# Fitting a helical minibinder to a DUF3601 protein

This site on a DUF3601 domain-containing protein from Bacillota mixes aromatic side chains with acidic loops. A binder has to cover the rings while keeping the nearby carboxylates either solvated or paired with suitable partners.

Target: MTGPKKIGFWSDLKAENIGKQRGFLYNGHKYRVIKDFIDYDGTTHNKGEVWTFLAYSFNYYDNGLQWFITFDGDEEWSIPLFLDDMEQQDIDSHPEVYIEVYN

Starting binder: SSDDDDDDDAGLTEAQKRERRRKLRLFGLDLYLRYENGEITRSQQKNRLKAFIKRQGMSKKAREKVDVFYALVEKAQ

The predicted pose of the binder on its target:
């Protein structure tokens, strides 16, 4: 996990590879981790972790995916996933196994 | 046989491969920021990304994908 940055630092870029919705992840919605996973930076995201999804980026030239999230509405973090890694691909392909909508 | 050098990370640890991809990921976002701020052109963005991929010892295939991506971006605009 990389950061922090000021909120919007990445998620407000108008880059062609950045989107506000991916699968059941929507800009401004909150999510809770329900199964531990390790991101591509080596950070463990434990059950009970809560954040707001802001945006994603996808780099098709290296199959790099990033979720841009905020814990507090003030700072933005990047959760990187490498989609050539089968475990990390599983997180993107079956996100309902690892995270759930949090109200 | 294929002239594909997809495995340019021979002799690298998993931690070293991860750090190289992390640097590429962050460098690519910085190029978008500079482009959006008017500091660089679209050609500079593309060419600097390709040069960075090469300096990191990453595959020729990754640089070719960058060319394909920016060709599609230009065509759609």
């Amino acid at each position: 996990m990389t950061g922090p940055k000021k909120i919007g630092f990445w998620s407000d870029l108008k880059a062609e590879n950045i989107g506000k919705q991916r699968g059941f992840l929507y800009n401004g919605h909150k999510y809770r981790v329900i199964k531990d996973f390790i991101d591509y930076d080596g950070t463990t995201h434990n059950k009970g972790e809560v954040w707001t999804f802001l945006a994603y980026s996808f780099n098709y030239y290296d199959n790099g995916l990033q979720w841009f999230i905020t814990f507090d509405g003030d700072e933005e973090w990047s959760i990187p996933l490498f989609l050539d890694d089968m475990e990390q691909q599983d997180i993107d392909s079956h996100p309902e196994v690892y995270i759930e909508v949090y109200n | 046989s294929s002239d594909d050098d997809d495995d340019d990370d021979a002799g690298l640890t998993e931690a070293q491969k991860r750090e190289r991809r992390r640097k590429l990921r962050l460098f690519g976002l910085d190029l978008y920021l500079r482009y959006e701020n008017g500091e660089i052109t679209r050609s500079q963005q593309k060419n600097r990304l390709k040069a960075f991929i090469k300096r990191q010892g990453m595959s020729k295939k990754a640089r070719e994908k960058v060319d394909v991506f920016y060709a599609l971006v230009e065509k759609a605009q």

All structures here are modeled, so every effect on binding is a prediction, not a measurement. Each mutant is made from the reference, the best design so far, and compared with it. Replacements are always in the binder.

## 1. R22H

Carrying R22H, the binder is predicted to bind less well. R22, in helix 1, only grazes target T2 and D41. Histidine hydrogen-bonds to D41, but binder L26 loses its packing against T2. The new bond may not make up for removing positive charge near an acid. The starting design remains the reference.

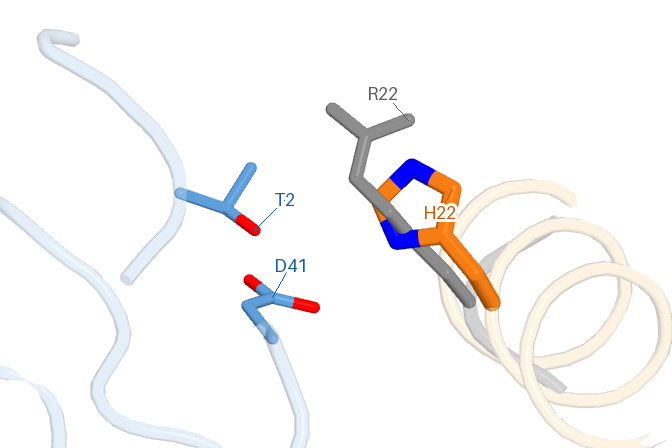
R22H near target T2 and D41, with the old side chain gray, the new one orange and target residues blue. These views use one predicted model apiece and draw its polar contacts as dashes; some don't hold up in repeat predictions, and the text doesn't count them.

## 2. R18A

Against the reference, R18A loses on predicted binding and is dropped. This helix 1 arginine hydrogen-bonds to the backbone of target Y40 and lies against Y40 and D41. Alanine keeps only the Y40 packing, which suggests that arginine's reach and polar tip matter.

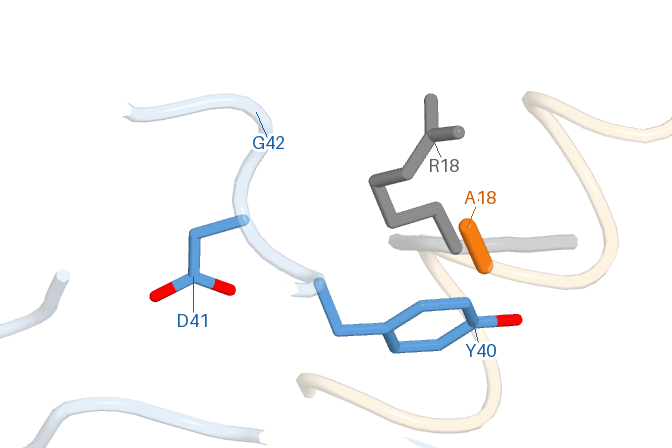
R18A beside target Y40, D41 and G42.

## 3. V68F

V68F roughly matches the reference in the model and is not adopted. Valine, in helix 3, brushes target Y60, while phenylalanine finds no lasting contact. Extra hydrophobic surface presumably offers little without a partner.

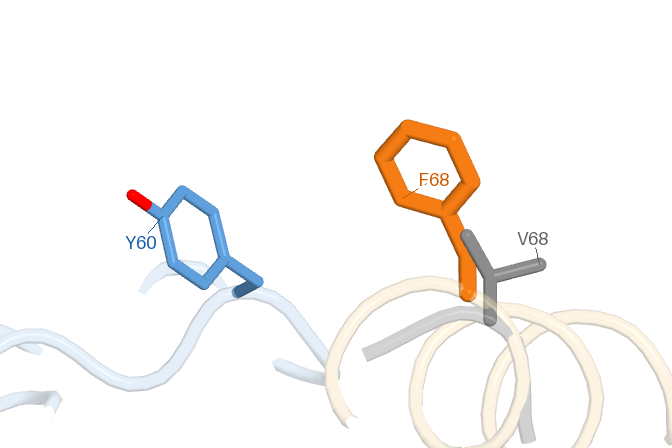
V68F near target Y60.

## 4. R18L, L24F, K65Y

It would seem that R18L, L24F and K65Y together leave predicted affinity far lower, so none is kept. In the reference, helix 1 holds target Y40 and D41 through R18, and Y61 and D62 through L24. K65, in helix 3, rests on target Y60 and Y61. The mutant cannot be placed reliably on the target. Crowding by the new rings or the loss of positive charge could be responsible.

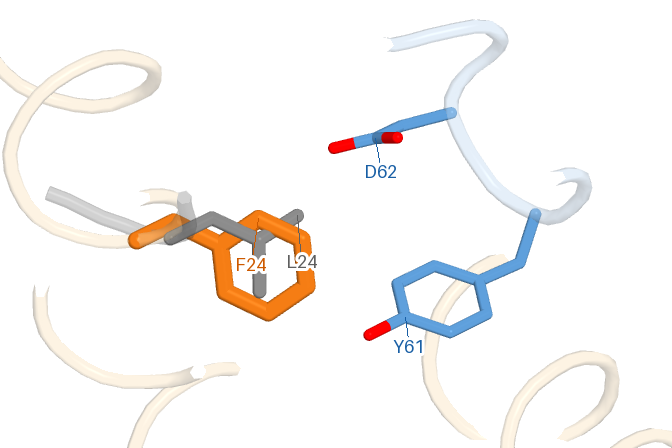
L24F with target Y61 and D62.

## 5. L29A, R42E, A62S

With L29A, R42E and A62S, computed binding is severely impaired, and the set is discarded. Originally, L29 (helix 1) covers target W10 and F68, R42 (helix 2) forms a salt bridge with target E16, and A62 (helix 3) skims target Y61. No dependable complex emerges. Uncovering the aromatics and reversing a paired charge are both plausible causes, but they cannot be separated here.

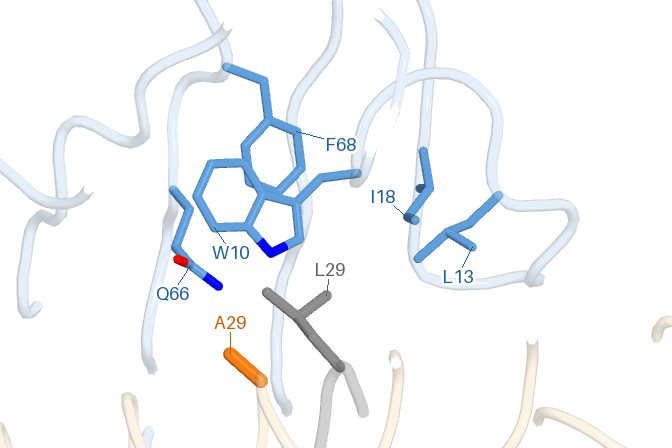
L29A with target W10, L13, I18, Q66 and F68.

## 6. K17A, L26Q, L33D

The combination of K17A, L26Q and L33D likely binds worse in the model, so the reference stands. All lie in helix 1. Position 17 stays marginal to target Y40, position 26 loosens from T2, and position 33 largely lets go of F9 and L13. Binder R25 also loses its hydrogen bond to target Q66. Aspartate is a poor chemical match for that nonpolar patch, though its share of the loss is unknown.

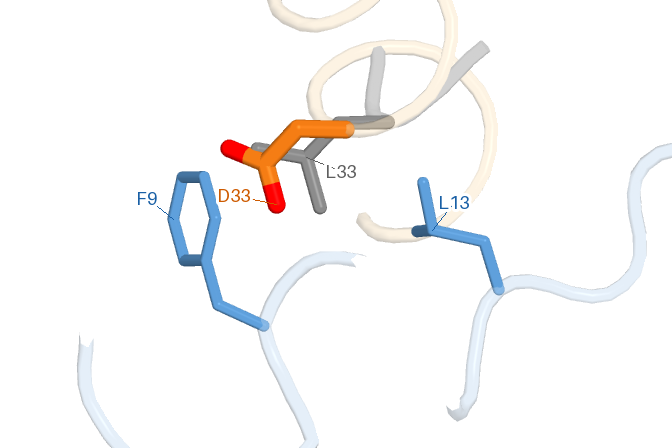
L33D beside target F9 and L13.

## 7. R18L, L33T, Y70F

The set R18L, L33T and Y70F is predicted to underperform and is left behind. Leucine at 18 still meets target Y40 but cannot donate arginine's hydrogen bond. Threonine at 33 loses target F9 and hardly reaches L13. Position 70, in helix 3, has no stable contact either way. Binder V68 gains packing on target Y60, apparently too little to offset the helix 1 losses.

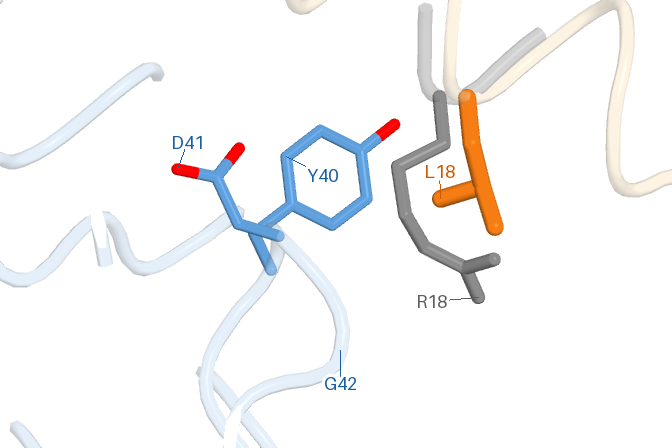
R18L with target Y40, D41 and G42.

## 8. R25Q

R25Q appears to lower modeled affinity and is not retained. R25, in helix 1, forms a salt bridge with target D41, hydrogen-bonds to Q66, and packs against Q66 and P80. Neutral glutamine keeps only the Q66 packing. Binder R22 takes over the D41 bridge and bonds to target T2, but this seems an incomplete substitute.

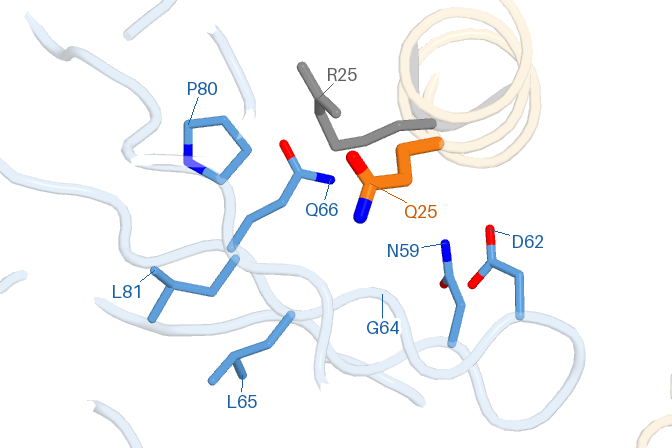
R25Q among target N59, D62, G64, L65, Q66, P80 and L81.

## 9. R25H

Carrying R25H, the binder is expected to bind more weakly, so arginine stays. Histidine packs against target Q66 and finds a hydrogen bond to S57, but gives up the D41 bridge, the Q66 bond and the P80 contact. Like glutamine, it probably lacks the length and charge this position needs.

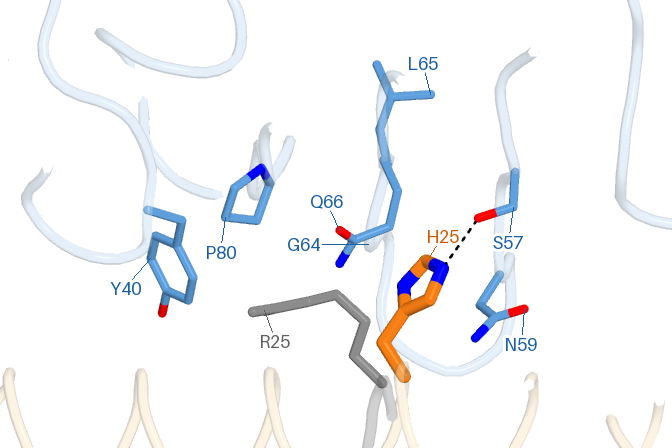
R25H among target Y40, S57, N59, G64, L65, Q66 and P80.

## 10. R22E

Against the reference, R22E loses heavily on predicted binding and is rejected. Arginine makes only glancing contact with target T2 and D41, yet glutamate leaves the model without a credible binding arrangement. Together with R22H, this suggests a charge effect: removing the positive charge near D41 hurts, and reversing it hurts more.

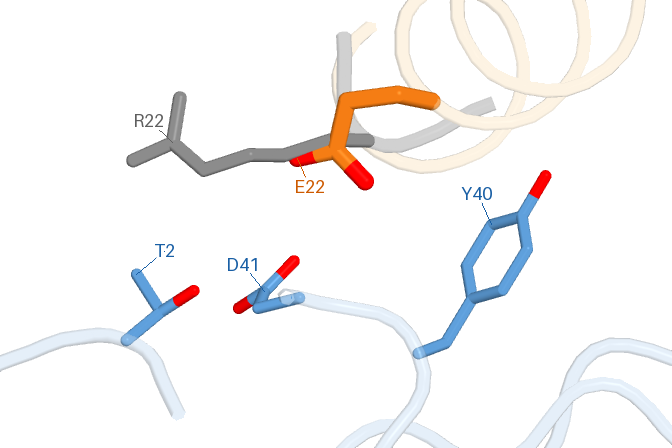
R22E near target T2, Y40 and D41.

## 11. G28S

G28S outperforms the reference in the prediction and takes its place. Glycine, in helix 1, scarcely meets target Y61, whereas serine hydrogen-bonds to it. Binder R21 trades its bond to the target D62 backbone for one to Y40, and binder R25 loses its bond to Q66. A small hydroxyl seems to suit the space beside Y61, and replacing glycine may also steady the helix.

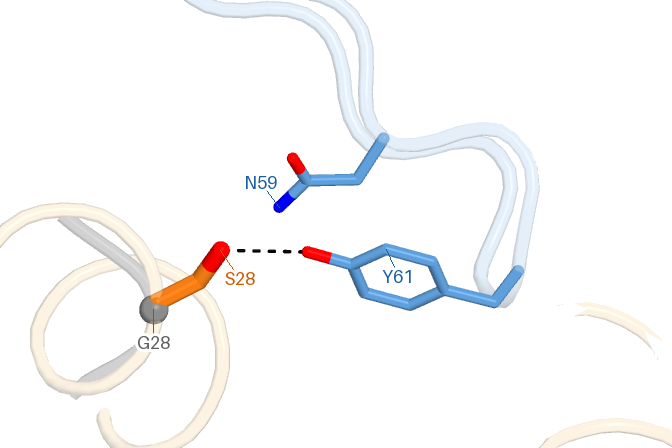
G28S beside target N59 and Y61.

## 12. V66A

V66A seems to leave predicted affinity lower, and the G28S design remains the reference. Both side chains pack against target Y61 from helix 3, so the contact partners do not explain the loss. Alanine may simply cover less of the ring.

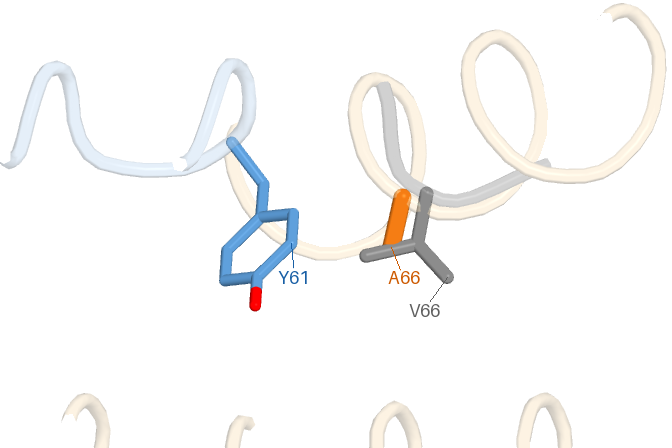
V66A against target Y61.

## 13. L33I

With L33I, computed binding improves, and this mutant becomes the reference. Isoleucine covers target F9 and L13 just as leucine does, while binder R21 switches its hydrogen bond from Y40 back to the D62 backbone. No clear cause stands out, though isoleucine's branching may fit the nonpolar patch more snugly.

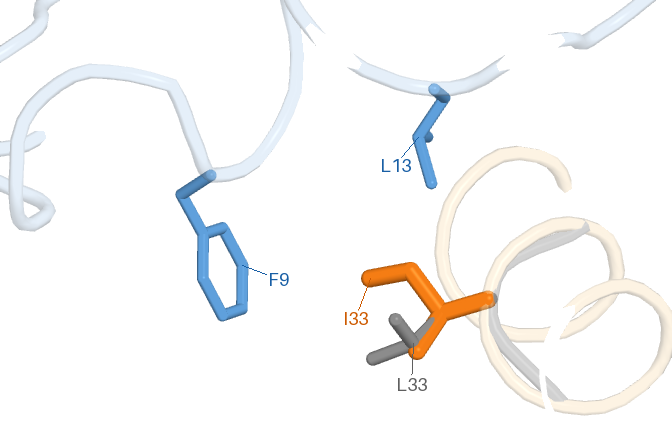
L33I against target F9 and L13.

## 14. L26Y

Against the reference, L26Y likely loses in the model, so leucine stays. Here L26 only brushes target T2 and W10. Tyrosine hydrogen-bonds to T2, Q66 and S78 and packs against T2, W10 and S78. However, neighboring binder R25 leaves D41 and P80 for target G64 and the L65 and L81 backbones, and binder R21 loses its D62 bond. The ring's gains may cost too much in displaced arginine contacts.

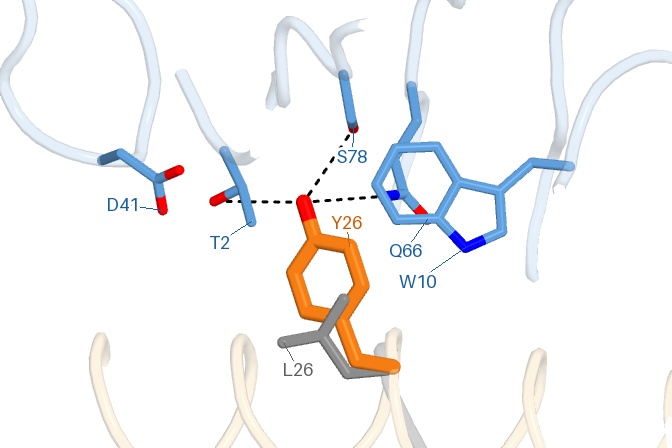
L26Y with target T2, W10, D41, Q66 and S78.

## 15. Y32N, A62M, K65R

The set Y32N, A62M and K65R is predicted to outperform the reference and is carried forward. In helix 1, asparagine keeps tyrosine's contact with target A15 but gives up N17 and a hydrogen bond to E16. Binder F69 now packs against both E16 and N17.

In helix 3, methionine turns a glancing contact into packing on target Y61 and D62, while arginine preserves lysine's contacts with Y60 and Y61. Binder R21 and L24 lose their D62 contacts. Better coverage of these loops could explain the gain, but no single replacement can be credited.

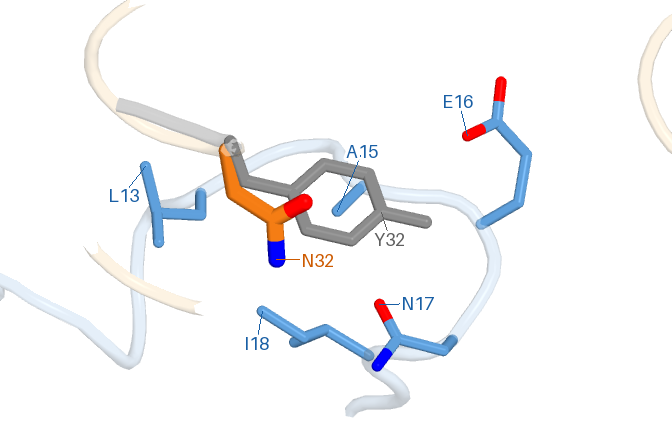
Y32N near target L13, A15, E16, N17 and I18.

## 16. L26Y

On this reference, L26Y appears to lower predicted affinity and is not kept. Where leucine rests on target T2, tyrosine again bonds to T2, Q66 and S78 and reaches W10. Binder R25 again abandons D41 and P80 for G64 and L65. Binder L24 regains target D62, while F69 loses E16. The repeat supports the inference that tyrosine here competes with R25's preferred position.

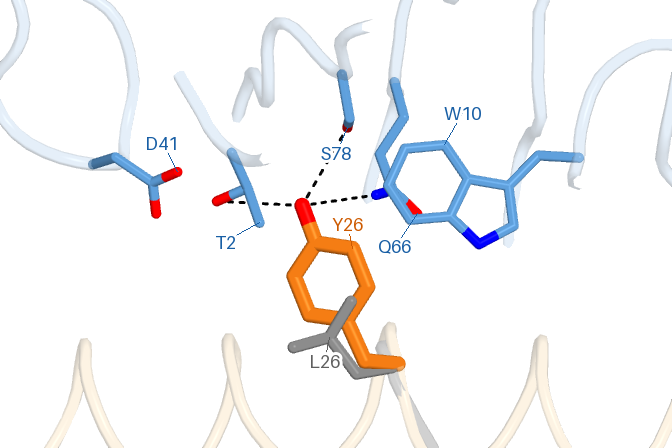
L26Y among target T2, W10, D41, Q66 and S78.

## What the target favors

The best design is mutant 15, which carries G28S, Y32N, L33I, A62M and K65R. Its interface is modeled confidently, and its predicted binding is far better than that of the starting design.

Final binder: SSDDDDDDDAGLTEAQKRERRRKLRLFSLDLNIRYENGEITRSQQKNRLKAFIKRQGMSKKMRERVDVFYALVEKAQ

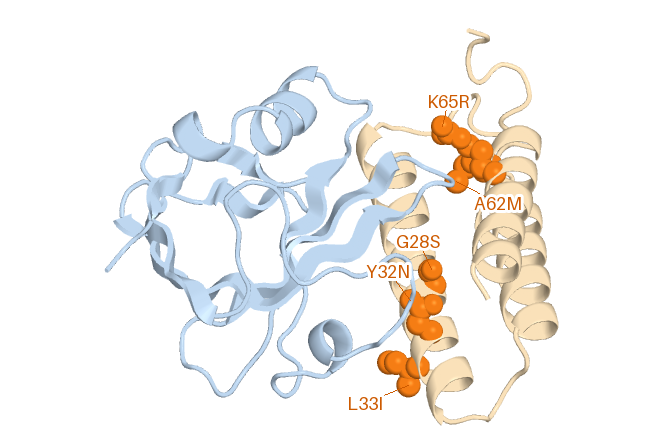
The final complex, with the target pale blue, the binder pale orange and side chains that differ from the start as orange spheres.

The predictions favor arginine at binder positions 18, 22 and 25, around target Y40 and D41, with R25 forming the salt bridge. Binder R21 packs against target Y40 and F82. On the E16 loop, the model retains a salt bridge from binder R42 and a backbone hydrogen bond from E36, although neither is tested alone.

Nonpolar surfaces favor aliphatic partners: isoleucine at 33 for target F9 and L13 and, less certainly, leucine at 29 for W10 and F68. Target Y61 favors a small hydroxyl at 28 and valine over alanine at 66, with binder L24, L49, M62 and R65 completing the surround. M62, R65 and N32 are supported only as a set.

The predictions argue against shortening the arginines near target D41, placing an acid at 22, or putting tyrosine at 26. Polar side chains at 33 are also suspect. Here, a new hydrogen bond is expected to help only if the neighboring contacts it disturbs are worth less.